# Substitutions in a minibinder against a DUF3846 domain protein

Target, a DUF3846 domain-containing protein from Eubacteriales: MKVLIIEPSFEPREAEIESGLESLQSVVGGNIEAIYPYEDEVAIICNEEGKINGLPLNRSIVMNGETVDIIAGTFLVAGLTKSNFGSLSPELLKKYHDLFYPAELFQIDHHQIKSIKIPPKTKRRSHKSVDDLVR

Starting binder, 81 residues: MIFHTIHRGRLYRFDSATGEGTLIAEFPDEDDHLRALAGAILAAVRERRERGEEPHSYREYRRWLRALRRDPAAVVRRARR

Computed backbone of the complex, before any changes:
Amino acid sequence: MKVLIIEPSFEPREAEIESGLESLQSVVGGNIEAIYPYEDEVAIICNEEGKINGLPLNRSIVMNGETVDIIAGTFLVAGLTKSNFGSLSPELLKKYHDLFYPAELFQIDHHQIKSIKIPPKTKRRSHKSVDDLVR
Amino acid sequence: MIFHTIHRGRLYRFDSATGEGTLIAEFPDEDDHLRALAGAILAAVRERRERGEEPHSYREYRRWLRALRRDPAAVVRRARR
């Protein structure tokens, strides 16, 4: 299935993954949870213990100007079907890529979490550091 | 608002208006519970869209979900009472 994968500080990327539980757990790095704050037939799949395990804060989920959640660690956006999670349409891939394109920096203290939007990093192929300049 | 989650092979339903969680089903196969979760979410999204409801009750659901993970028996209390 074709999904968007969003890593902390990085721009969203399209990926083809298997639809089974083990595949989803591998992407998020643990047991999964799903949230579905949108009118589109999509779900956010993230690590259910991400904040407890101290994964880096990734993106705020905002509805009607209000933050309804903050996701910790890598998450993905998948489509919904009657039989399982499924592929995002080209329209939904673009919509949610644009929605999550800005990365966020979070400032945490005892009483509050603040965030600012920042330019995201681009995912690059793993090579020796010197070879990255060719890209 | 109605939420669904899978925890340790069990499908739970949470009603944020009442604060009550219930056990809906149990699955021996982990892929069966994933499919059941996706189907329940799709149905909930379609119903919410039909009604024009705002999806902003996640704070109560998140508190309940954390409690469920610690001790399901403490937060799925209708079956025990």

The binder's first helix lies across a hydrophobic patch formed by target L21, Y36, L80 and F85, and reaches target E41. Its first strand hydrogen-bonds to target Y36, while its second helix faces acidic target residues E33, E48, E66 and D69.

All structures and binding outcomes here come from computation, and none has been measured. Substitutions are always in the binder, and each variant is compared with its parent, the best design up to that point.

## A38L, R46F, E54K, Y61N

Binder A38 sits against target N84 and F85, R46 salt-bridges to target E41, and E54 and Y61 only graze the target. Predicted affinity is sharply reduced, with no reliable binding pose. Leucine may crowd the small alanine site, and phenylalanine cannot keep the salt bridge.

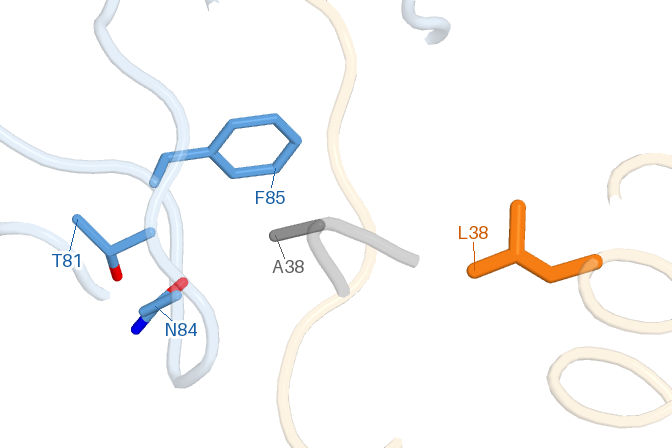
A38L laid onto the parent's pose near target N84 and F85, with the old side chain gray, the new one orange and target residues blue. Each close-up shows one of several predicted models, with close polar atoms joined by dashes; the text follows the consensus of the predictions, so the two can differ.

## P55V, Y61F

Binder loop residue P55 rests on target M63, and Y61 in the second helix brushes target A34. In silico, affinity declines steeply and the complex becomes uncertain. These light contacts hardly explain that, though proline may help shape the loop.

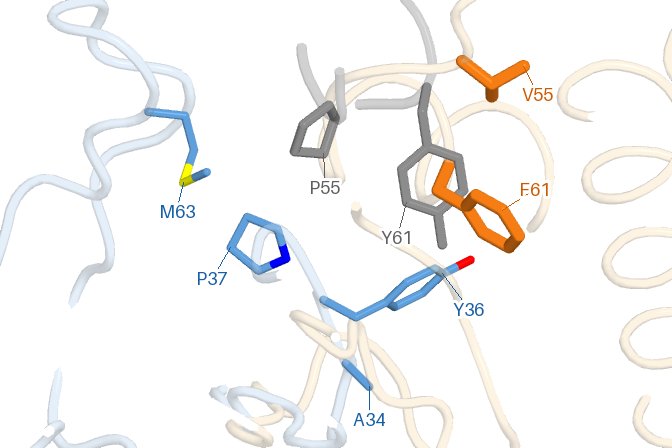
P55V and Y61F laid onto the parent's pose, near target A34 and M63.

## E30Y, I41L, V45A, R59N

Binder E30 touches target L21, I41 contacts target Y36, L80 and F85, V45 meets target Y36 and E41, and R59 pairs with target E66. Predicted affinity stands below the parent's. The pose shifts, and the binder's strand gains hydrogen bonds to target E33 and A34. However, binder L41 misses target F85, A45 holds no steady contact, and Y30 and N59 barely reach their partners. Poorer packing probably outweighs the gains.

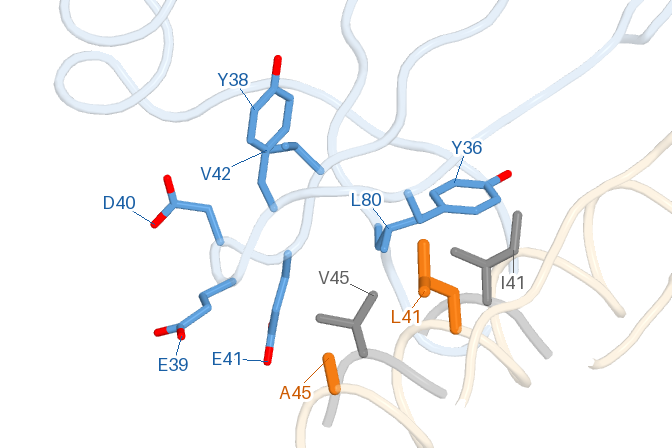
I41L and V45A near target Y36, E41 and L80.

## V45H, R48M, R59S, R69Y

Binder V45 leans on target Y36 and E41, and R48 hydrogen-bonds to the backbone of target Y36 and Y38. Binder R59 pairs with target E66, and R69 with target E33 and E48. The model expects greatly diminished binding and cannot place the binder reliably. Removing three arginines from an acidic surface is a plausible cause.

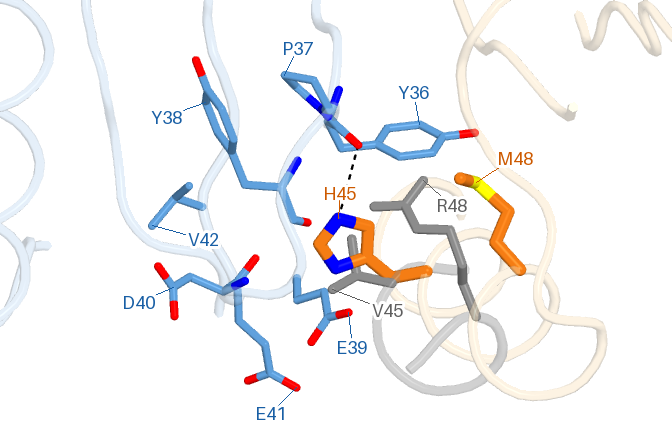
V45H and R48M beside target Y36, Y38 and E41.

## E30D, L34V, L37I, R49W

In the binder's first helix, E30 touches target L21, L34 covers target G20, L21, L24 and F85, L37 meets target F85, and R49 pairs with target E41. Predicted affinity is much reduced, and no dependable pose emerges. Beta-branched valine and isoleucine suit helices less well than leucine, and tryptophan gives up the charge pair, so both may contribute.

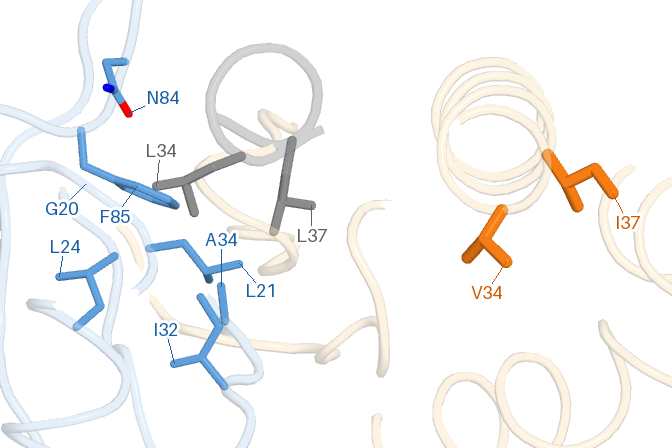
L34V and L37I laid onto the parent's pose, near target L21, L24 and F85.

## D31M, I41E, L42G, R69Q

Binder D31 hydrogen-bonds to the backbone of target L21, I41 and L42 flank target L80, and R69 pairs with target E33 and E48. In silico, affinity falls far below the parent's, leaving the pose unresolved. A charge in the hydrophobic patch and a glycine in the helix are likely liabilities.

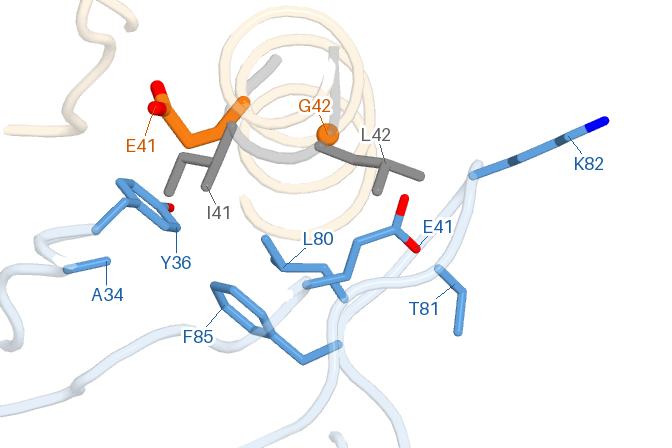
I41E and L42G near target Y36, L80 and F85.

## L42Y, R49Y

Binder L42 nestles against target E41, L80, T81 and K82. Binder R49 salt-bridges to target E41 and hydrogen-bonds to the backbone of target E39. Computed affinity stands far below the parent's, with no convincing complex. Tyrosine may be too bulky at 42, and it cannot supply the positive charge at 49.

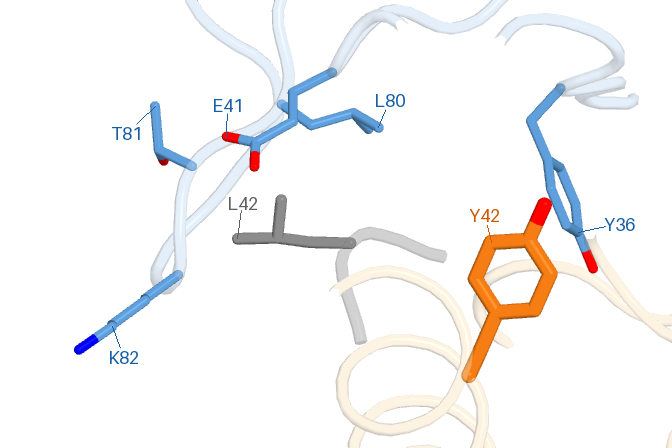
L42Y laid onto the parent's pose, near target E41, L80 and K82.

## F3Y, I6K, G39Q, I41M

In the binder's strand, F3 grazes target Y36 and I6 has no steady contact. In its first helix, G39 barely reaches target T81 and K82, while I41 contacts target Y36, L80 and F85. The model expects greatly improved binding, and this variant becomes the parent.

Binder M41 keeps all three partners and adds target A34. Binder Q39 hydrogen-bonds to the backbone of target K82 and S83, K6 lies against target I32, and Y3 remains peripheral. Flexible methionine probably fills the patch better, and glutamine may steady the helix as well as add bonds, but their effects are not separated.

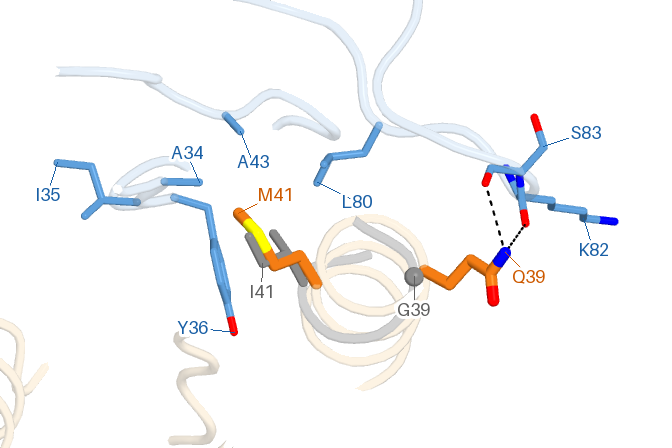
I41M and G39Q near target A34, Y36, L80, K82 and S83.

## A38L, A44F, H56W, R59E

Binder A38 sits against target N84 and F85, A44 against target Y36, and H56 near target M63. Binder R59 now contacts target E66, T67 and V68. Predicted affinity is sharply reduced, without a trustworthy pose. Both A38L variants fare this way, hinting at limited room, though three enlarged side chains and a charge reversal coincide here.

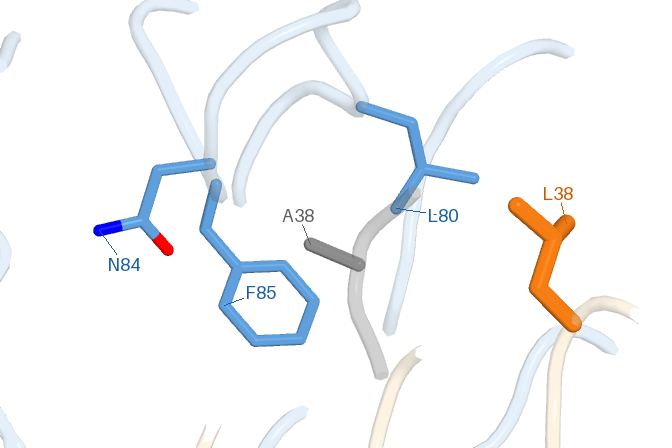
A38L laid onto the parent's pose, near target L80, N84 and F85.

## V45A, R59V

Binder V45 rests on target Y36 and E41, while R59 pairs with target E66 and touches target T67 and V68. In silico, affinity declines relative to the parent. Binder A45 only skims the surface, and V59 keeps just target V68. Either the thinner packing or the lost salt bridge could be responsible.

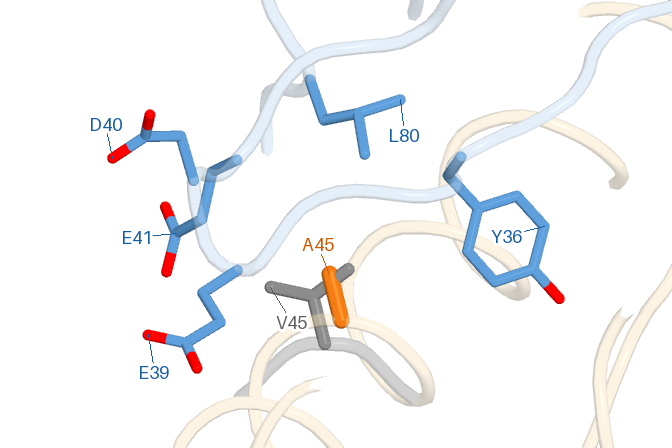
V45A near target Y36, E41 and L80.

## H33L, R59V

Binder H33, in the first helix, makes no steady target contact, and R59 engages target E66, T67 and V68. Predicted affinity stands above the parent's, so both substitutions are carried forward. Neither new residue holds a steady contact, so the interface does not explain the gain; leucine may stabilize the binder itself. The salt bridge at 59 looks dispensable, which points toward V45A in the previous decline.

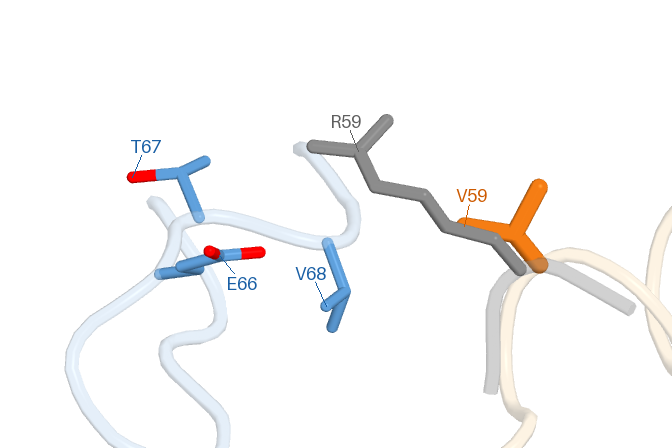
R59V beside target E66, T67 and V68.

## Y3K, R48L

Binder Y3 brushes target Y36 and M63, and R48 hydrogen-bonds to the backbone of target Y38. The model expects much weaker binding and settles on no clear pose. Leucine's side chain cannot make that bond, and losing the aromatic ring at 3 might also disturb the binder's fold.

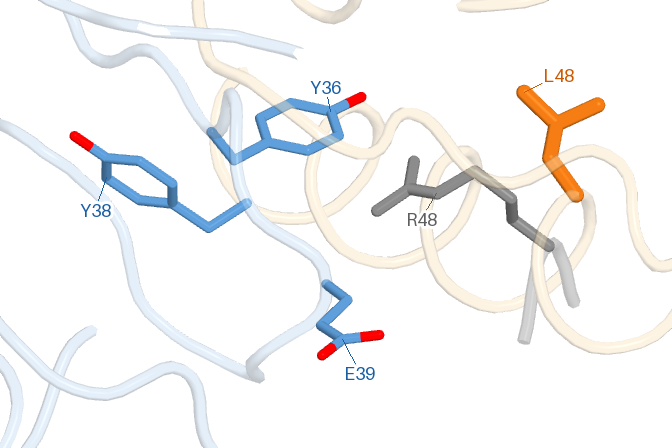
R48L laid onto the parent's pose, near target Y36, Y38 and E39.

## I2M, Y58E

Binder I2 makes a backbone hydrogen bond to target Y36. Binder Y58 lies against target I35, M63, V68 and D69, and hydrogen-bonds to that aspartate. Predicted affinity is reduced. Binder M2 keeps its bond, but E58 retains only target V68. Losing the ring's packing, with an acid now near target D69, is the likelier cause.

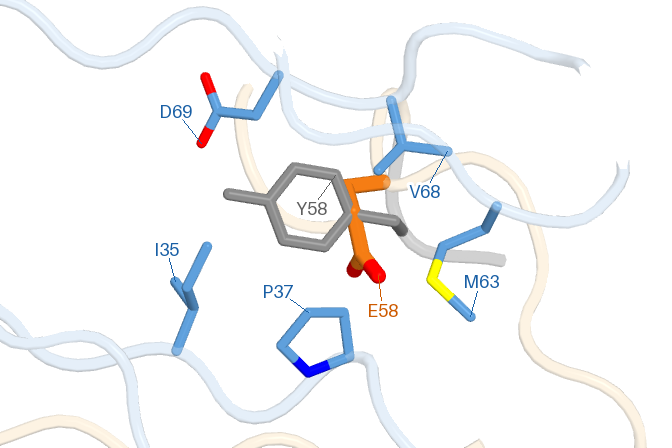
Y58E near target I35, M63, V68 and D69.

## L37F, A44G, R46D, R69Y

Binder L37 touches target F85 and A44 touches target Y36. Binder R46 pairs with target E41, and R69 with target E33 and E48. In silico, affinity drops steeply. Binder F37 contacts target A34 instead, and G44 barely reaches target Y36. Binder D46 puts like charge beside target E41, while Y69 keeps its partners but loses the salt bridges. Worse electrostatics and looser packing probably add up.

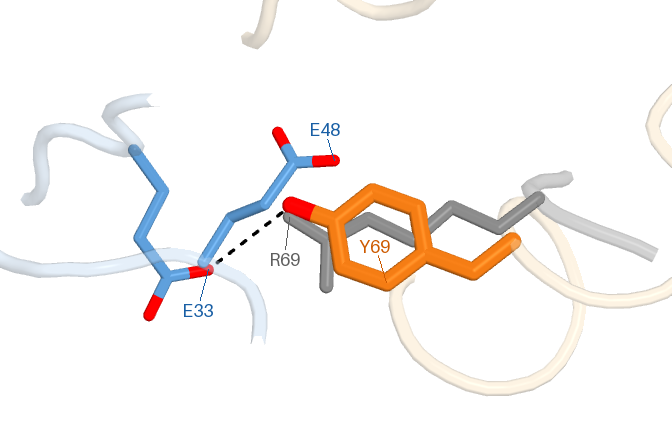
R69Y beside target E33 and E48.

## V45F, P55Y

Binder V45 contacts target Y36 and E41. Binder P55 lies on target P37, Y38 and M63, with a backbone hydrogen bond to target N64. Computed affinity stands below the parent's. Binder F45 trades target Y36 for acidic E39 and D40, Y55 loses target Y38 and N64, and R48 loses its bond to target Y38. The rings seem too large for these sites.

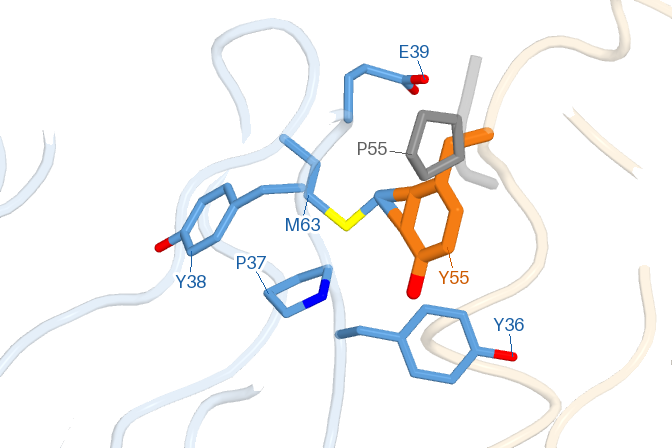
P55Y near target P37, Y38 and M63.

## H56R, Y58Q

Binder H56 grazes target M63 and N64, while Y58 spans target I35, M63, V68 and D69. The model expects diminished binding. Binder R56 only brushes target V68, Q58 keeps only target D69, and R62 loses its salt bridge to target E33. Since neutral glutamine also accompanies a decline, ring packing probably matters at 58 beyond any charge effect.

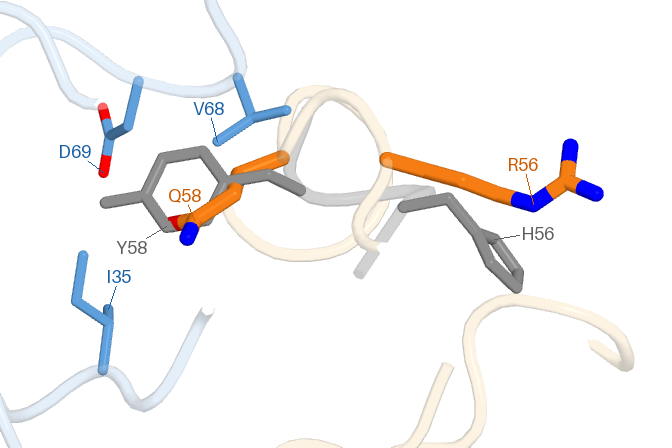
Y58Q and H56R near target I35, V68 and D69, with the parent laid onto the new pose.

## What this target wants from a binder

The best design carries F3Y, I6K, H33L, G39Q, I41M and R59V. It is predicted to bind far better than the start, with a confidently modelled interface.

Its sequence: MIYHTKHRGRLYRFDSATGEGTLIAEFPDEDDLLRALAQAMLAAVRERRERGEEPHSYVEYRRWLRALRRDPAAVVRRARR

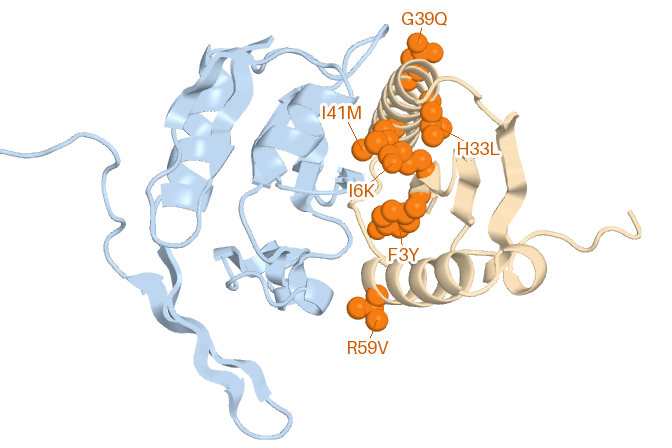
The final complex, with the target pale blue, the binder pale orange and side chains that differ from the start as orange spheres.

Because substitutions come in groups, single-position preferences are inferences. The predictions favor a first helix that covers target L21, Y36, L80 and F85 with aliphatic side chains: leucine at binder 34, 37 and 42, methionine at 41, valine at 45 and alanine at 38 and 44.

Around that core, they favor glutamine at binder 39 and arginine at 48 for bonds to the target's backbone, and arginines at 46, 49, 62 and 69 opposite its acidic residues. Binder P55 and an aromatic ring at 58 cover the area around target M63, while position 59 needs no charge.

The predictions argue against bulk at the alanine sites, rings at binder 42, 45 or 55, glycine in the first helix, and new acids in the hydrophobic patch or beside target E41 and D69.